# An antibody against the glycine cleavage system H protein

The starting design was an antibody Fv, a heavy and a light variable domain, modelled against a bacterial glycine cleavage system H protein. None of these binders was made or assayed, and their structures and binding effects are all predictions.

Target sequence: MKYTKEHEWLRVEGDLVVVGITEHAATQLGDVVFIELPEIETVVAEGDEVAVIESVKAASDISAPMDGEIVAVNEKLVDKPGLVNDDPMAAWFFKMKVDDLSVLDDFMDEDEYQDLIG

Starting design: VH: EVQLLESGGGLVQPGGSLRLSCAASGFTFSSYRMSWVRQAPGKGLEWVSSINSDASYTYYADSVKGRFTISRDNSKNTLYLQMNSLRAEDTAVYYCARIIKIKRGLNTGMDVWGQGTTVTVSS VL: QAVLTQPASLSASPGASASLTCTLRSGIIVFFYSIYWYQQKPGSPPQYLLRYSSDSDKQQGSGVPSRFSGSKDASANAGILLISGLQSEDEADYYCMIKHNMRDVFGGGTKLTVL

Predicted structure:
Amino acid sequence: MKYTKEHEWLRVEGDLVVVGITEHAATQLGDVVFIELPEIETVVAEGDEVAVIESVKAASDISAPMDGEIVAVNEKLVDKPGLVNDDPMAAWFFKMKVDDLSVLDDFMDEDEYQDLIG
Amino acid sequence: EVQLLESGGGLVQPGGSLRLSCAASGFTFSSYRMSWVRQAPGKGLEWVSSINSDASYTYYADSVKGRFTISRDNSKNTLYLQMNSLRAEDTAVYYCARIIKIKRGLNTGMDVWGQGTTVTVSS
Amino acid sequence: QAVLTQPASLSASPGASASLTCTLRSGIIVFFYSIYWYQQKPGSPPQYLLRYSSDSDKQQGSGVPSRFSGSKDASANAGILLISGLQSEDEADYYCMIKHNMRDVFGGGTKLTVL
């Protein structure tokens, strides 16, 4: 499991990267009421806005953690956005295909992420 | 010594064009993202445009989009801003700025600024 | 509504502390942003002071004295620049900045007067 400074978690599944938001980020957002996911086959560059998450108090973007292509989205989150609050580590947003999985070595492990959030 | 030096400012009529340059030295220019930021007389700072290190992505403020074009020549260590269809509200000091490199981070600001070049758009 | 709001002016005495606020509009949360701070003296370009995201994720600008520090006030939805031990040379305009929607957004600036 790897983590970004944007409070995303990254998990490898076969040759795909699975992306969601951390429990810490979900807590800071509060009750999530709306999620917009990207279209499958969308090509993204690192930093592109790929999903929108709205809570009762704020809206935020989920940015692509790396270059790649969106190959799956979790449509359950569109129907039940509160799943992000219930179990953020299971509530994946999208899966992406990347050219080189070794880019994950640049991201934080859990200990480094716990240090980031204090 | 990291240095940025802007040039190409001047007096121009509304509807006119100018090309600003920013000469960079003292660092590996081709590895840094760059920005233009402007400041109208007596006003605050306004971000204008940014460009990534290999020029594959460019970003613009809404107030200049479609009129200004940011570019760079990494072989000459130079950043450019082509300004077309100039308006009176474009009158400002234009600063060249280097964007901070943050490993594994997307929320970046600017750490080195040039001295600025003055653009005046007046009839 | 402006994305970042700063008070237009602030006065403080030499040797005292000044707390400069940078308030984010409703609908965005200071937790998710790195707050960048810049100092500008008359006739000069801005100079980078510091960035603050959290106590474990911050950066002091080169040559910036430790009496300049950043923090956040979550209940006020604001970034804070603290200047302790104020000196006359600290009299300047101070700007905050965040990256929002892939754009760099500045506050309106605070003029700090040291009396």

Numbering runs sequentially along each chain, not by an antibody scheme. Residues called heavy or light belong to the binder.

In CDR-L1, light F31 rested on target H7, H24 and Q28, and light F32 on target H7, A25 and L29. Light I29 touched target A58, while light G27 paired backbones with target A59. In CDR-L2, light S54 and S56 hydrogen bonded to the backbone near the target's C terminus, and light D57 formed a salt bridge with target K5. Heavy Y57 lay against target A45, and CDR-H3 set heavy R104 against target D106 and F107, and heavy L106 against target E6, E46 and G47.

## CDR-H3 and the light chain loops

The first variant combined R to K at heavy position 104 with I to N at light position 29, and it ranked far lower than the start. The arginine had hydrogen bonded to the backbone of target D106, and the isoleucine had covered target A58. Lysine offers a different bonding geometry, and asparagine puts a polar amide beside a methyl group. Either could have mattered, but the variant could not be placed reliably on the target.

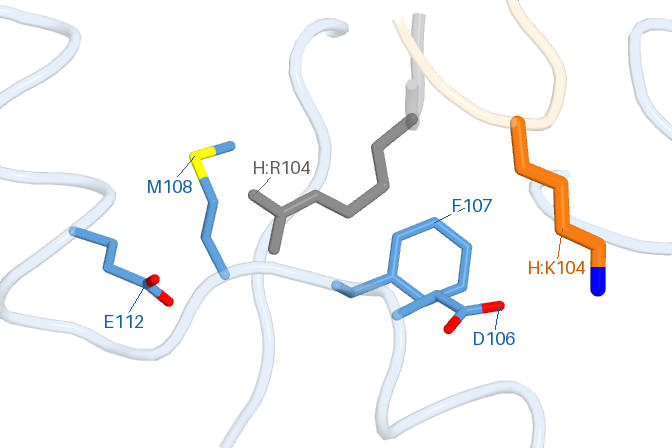
R to K at heavy position 104 is laid onto the earlier pose, with the old side chain gray, the new one orange, and target D106, F107, M108 and E112 blue. Here and below, any dashes link polar atoms that lie close in one sampled model; a bond that most other predictions lack is treated as absent in the text.

Pairing F to Y at light position 32 with S to N at light position 56 was predicted to destabilize the complex greatly. No dependable binding mode emerged. The added hydroxyl may have been awkward beside nonpolar target A25 and L29, or asparagine may have missed the serine's hydrogen bonds to the backbone of target D115 and L116.

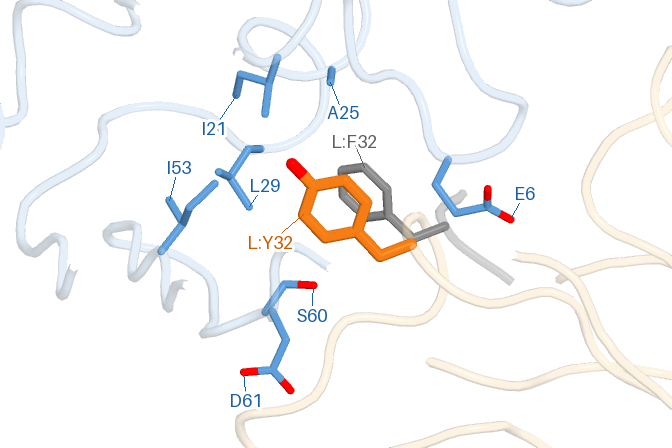
F to Y at light position 32 is shown among target residues including A25, L29, I53 and S60.

A single mutation, F to T at light position 31, was computed to be highly unfavorable. The binder's position became uncertain. Threonine is small and branched, and probably could not replace the broad ring that had spanned target H7, H24 and Q28.

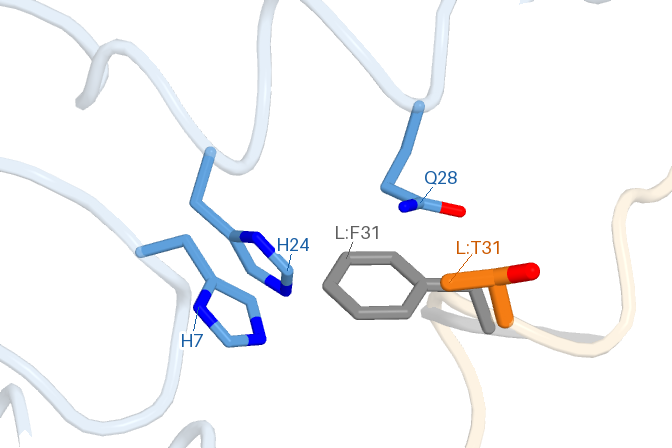
F to T at light position 31 is overlaid on the earlier pose beside target H7, H24 and Q28.

With I to L at light position 29 and D to N at light position 57, the design ranked far below the start, which remained the best design so far. Again there was no trustworthy pose. Leucine kept the nonpolar character that had faced target A58, whereas asparagine removed the charge that had paired with target K5. The lost charge was the likelier cause on chemical grounds, though this pair could not establish that.

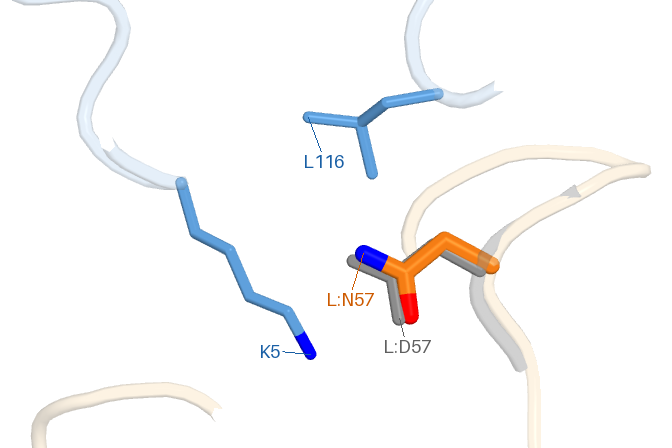
D to N at light position 57 is overlaid on the earlier pose with target K5 and L116.

## CDR-H2 and CDR-L1

With Y to F at heavy position 57 and I to L at light position 29, the design ranked far higher and became the best design so far. Heavy F57 lay against target V44 as well as A45, a nonpolar patch that plausibly suited a ring without a hydroxyl. Light L29 still touched target A58. Elsewhere, heavy Y59 gained a hydrogen bond to target D48, light M102 settled against that same residue, and the backbone of heavy K103 bonded to target K5. Light S56 lost its bond to target D115.

Both mutations were carried forward, and neither could be credited alone. Leucine was evidently acceptable here, which strengthened the suspicion against losing light D57 in the preceding variant.

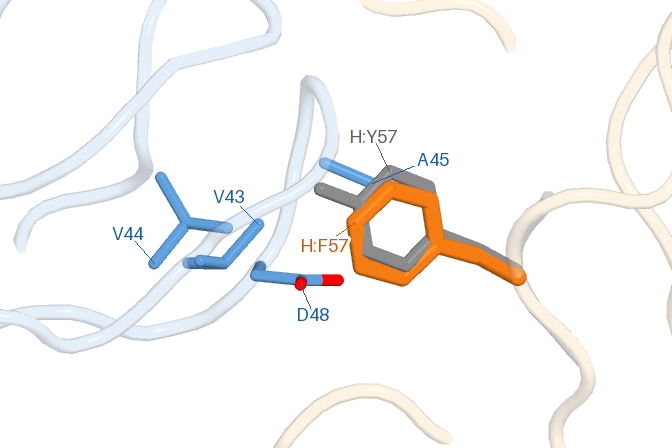
Y to F at heavy position 57 is shown with target V43, V44, A45 and D48, the old binder laid onto the new pose.

## CDR-H3, CDR-L2 and CDR-L1

Changing L to G at heavy position 106 was predicted to be strongly destabilizing relative to the best design so far. The leucine had fitted against target E6, E46 and G47 while its backbone bonded to E6. Glycine only grazed E6, and the bond from heavy K103 to target K5 also disappeared. Removing the side chain probably both emptied a space and loosened the loop.

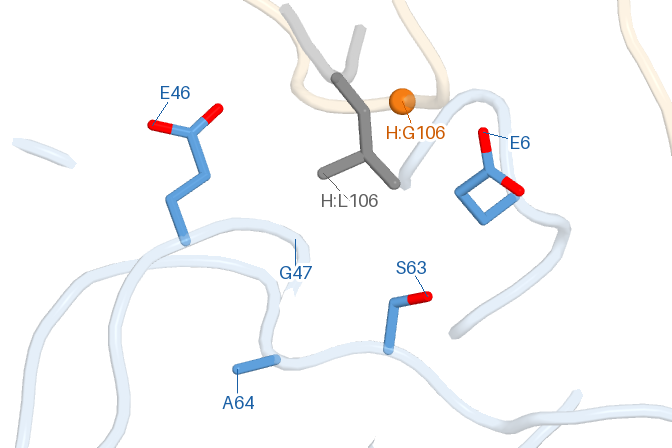
L to G at heavy position 106 is shown with target E6, E46, G47, S63 and A64.

The combination of L to K at heavy position 106 and S to Y at light position 56 ranked far lower. Lysine made a salt bridge with target D61 and touched target E6, G47 and S63, but gave up the backbone bond to E6 and the packing on E46. Tyrosine lay against target L116 and G118 without the serine's hydrogen bond to L116. The new contacts apparently did not repay those losses, although the cost could not be divided between the mutations.

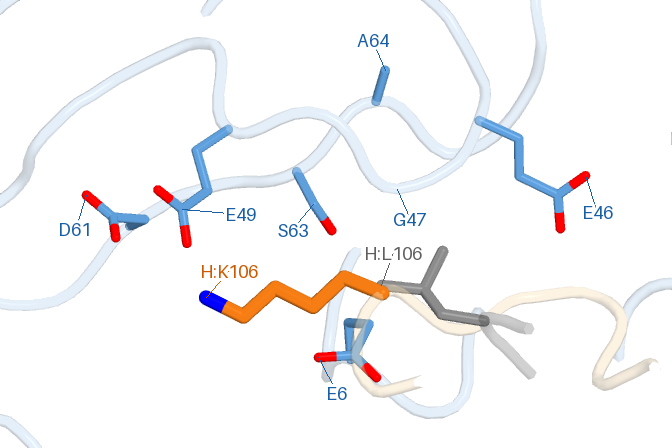
L to K at heavy position 106 appears among target residues including E6, G47, D61 and S63.

On its own, L to M at heavy position 106 was computed to be unfavorable. Methionine preserved the backbone bond to target E6 and the packing on E6 and G47, but lost target E46. Its nonpolar chain may explain why it fared less badly than glycine, while branched leucine seemed to fill the site better.

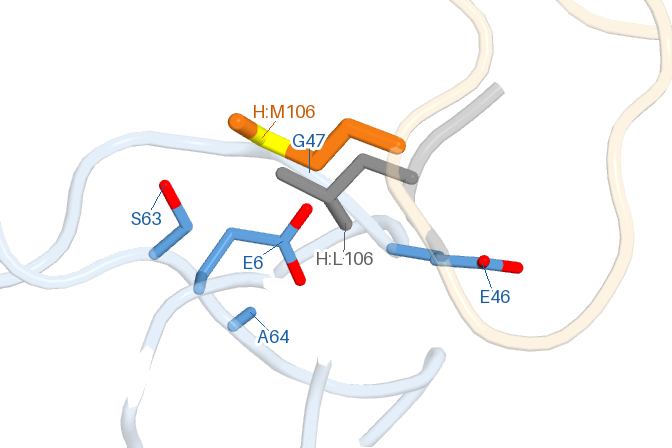
L to M at heavy position 106 is drawn beside target E6, E46, G47, S63 and A64.

In CDR-L1, F to I at light position 31 was predicted to destabilize the complex severely. Isoleucine kept contact with target Q28 but no longer reached target H7 or H24. Together with the threonine result, this suggested that the histidines called for a large, flat ring, and that hydrophobicity alone was insufficient.

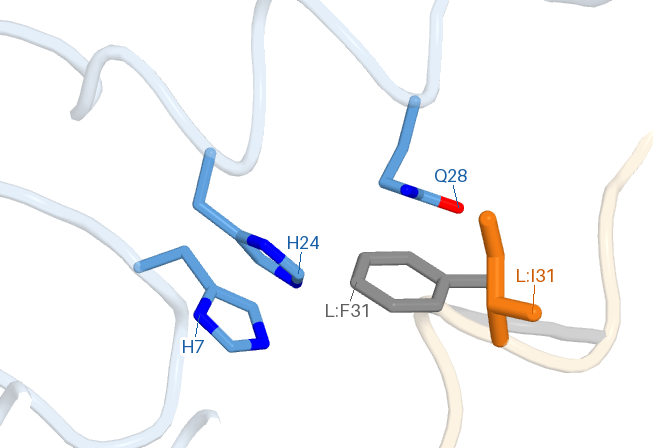
F to I at light position 31 is shown against target H7, H24 and Q28.

## The heavy chain loops near target E6 and D48

A variant carrying Y to H at heavy position 59 and N to K at heavy position 107 ranked far lower. The tyrosine had packed and hydrogen bonded against target D48, whereas the shorter histidine found no consistent contact. The asparagine had only brushed target E46, and lysine now formed a salt bridge with target E6. Heavy K103 gained contact with target D106 but lost its bond to target K5, and heavy R104 lost a salt bridge with target E112. Losing the hold on D48, disturbing CDR-H3, or both could have been responsible.

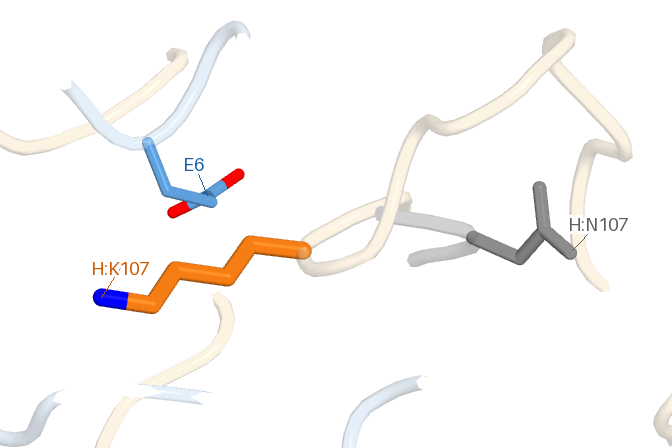
N to K at heavy position 107 is shown with target E6, the old binder laid onto the new pose.

The mutation G to R at heavy position 105 was computed to be unfavorable. Glycine had skimmed target K5, E6 and E46, while arginine leaned on K5 and formed a salt bridge with E6. Around it, heavy L106 exchanged target G47 for P65, heavy N107 bonded to target S63, and light R51 no longer sat close to the like charge of target K5. However, heavy K103 lost its backbone bond to K5. The rearrangement of the loop may have cost more than the improved charge pairing returned.

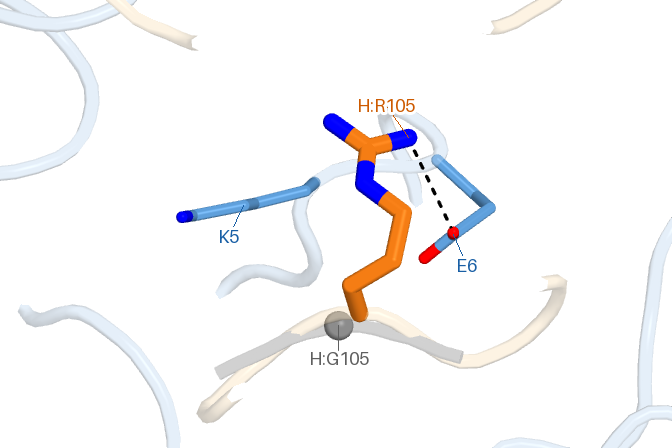
G to R at heavy position 105 is drawn with target K5 and E6.

## CDR-L3 and CDR-L2

The mutation N to S at light position 101 was computed to be favorable, and it joined the best design so far. Both residues hydrogen bonded to target D61 through their backbone, so the contacts did not explain the gain.

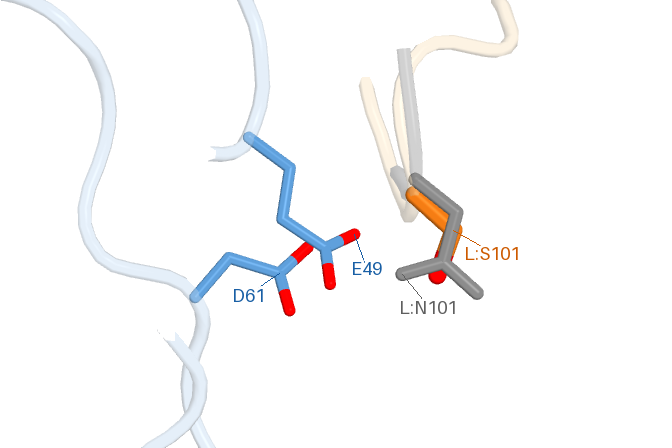
N to S at light position 101 is drawn with target E49 and D61.

Against that design, D to T at light position 57 ranked far lower. Aspartate had rested against target K5 and L116 and paired with the lysine's positive charge. With neutral threonine, no convincing pose was found. This mutation stood alone, so it supported the earlier inference that the salt bridge mattered.

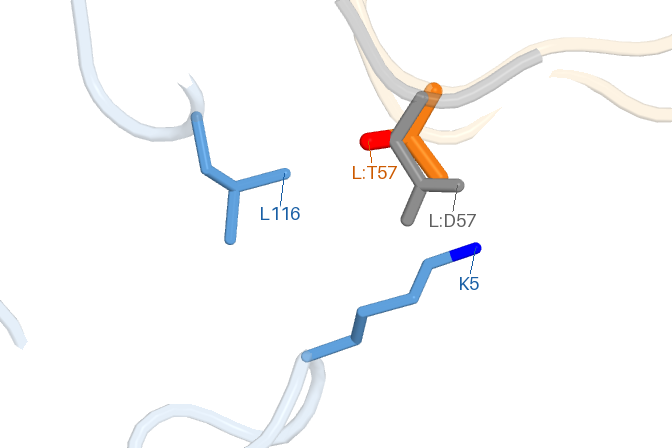
D to T at light position 57 appears beside target K5 and L116.

## The tip of CDR-H3

In the design now carrying light S101, L to G at heavy position 106 was predicted to destabilize the complex greatly. The packing on target E6, E46 and G47 vanished, and heavy K103 again lost its bond to target K5. New contacts from heavy R104 to target F107 and from light F32 to target S60 apparently could not compensate.

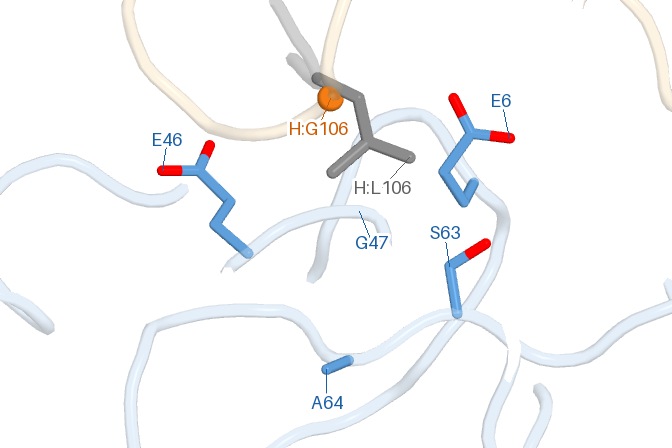
L to G at heavy position 106 appears with target E6, E46, G47, S63 and A64.

Changing R to G at heavy position 104 was predicted to stabilize the complex, and the mutation was kept. Arginine's hydrogen bond to target D106 and salt bridge with target E112 gave way to a backbone-to-backbone bond with target K5. Heavy L106 regained its backbone bond to target E6 and touched target S63, and the backbone of heavy N107 bonded to target E46. Glycine's flexibility probably let the loop lie closer to the target. Since arginine was dispensable here, the first variant may have suffered from light N29, or from a lysine that offered neither arginine's contacts nor glycine's freedom.

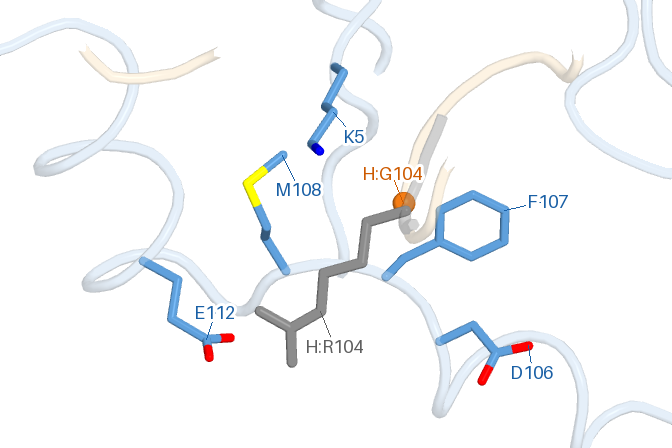
R to G at heavy position 104 is shown with target K5, D106, F107, M108 and E112.

## The whole interface

The best design overall carried Y to F at heavy position 57, R to G at heavy position 104, I to L at light position 29 and N to S at light position 101. It ranked far higher than the start, and its interface was predicted with confidence.

Final design: VH: EVQLLESGGGLVQPGGSLRLSCAASGFTFSSYRMSWVRQAPGKGLEWVSSINSDASFTYYADSVKGRFTISRDNSKNTLYLQMNSLRAEDTAVYYCARIIKIKGGLNTGMDVWGQGTTVTVSS VL: QAVLTQPASLSASPGASASLTCTLRSGILVFFYSIYWYQQKPGSPPQYLLRYSSDSDKQQGSGVPSRFSGSKDASANAGILLISGLQSEDEADYYCMIKHSMRDVFGGGTKLTVL

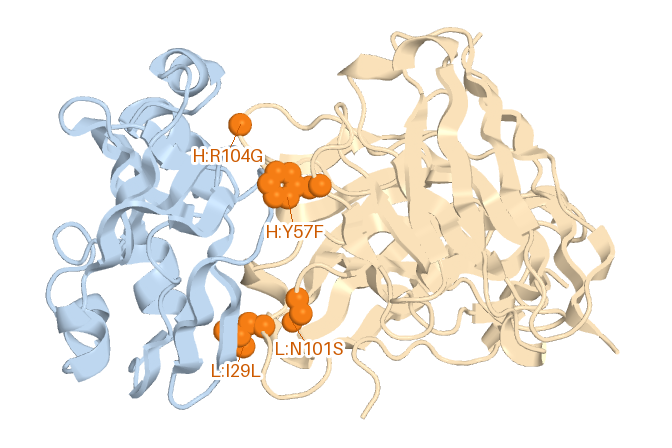
The whole final complex is shown with the target pale blue, the binder pale orange and the side chains that differ from the start as orange spheres.

On the light chain, the predictions favored phenylalanine at position 31 against target H7, H24 and Q28, aspartate at 57 beside target K5, and serine over asparagine at 101. Support for nonpolar light L29 and F32, and for the small, hydrogen-bonding light S56, came only from paired mutations.

On the heavy chain, they favored leucine at position 106 against target E6, E46 and G47, preceded by glycines at 104 and 105 in a loop whose backbone bonded to target K5, E6 and E46. Paired mutations also pointed to heavy F57 on the nonpolar stretch from target V43 to A45, and to heavy Y59 reaching target D48.

The predictions argued against shrinking light F31 or heavy L106, neutralizing light D57, or adding positive residues to CDR-H3 simply because the target is acidic. Every variant that gained a salt bridge that way also lost a backbone hydrogen bond and ranked lower.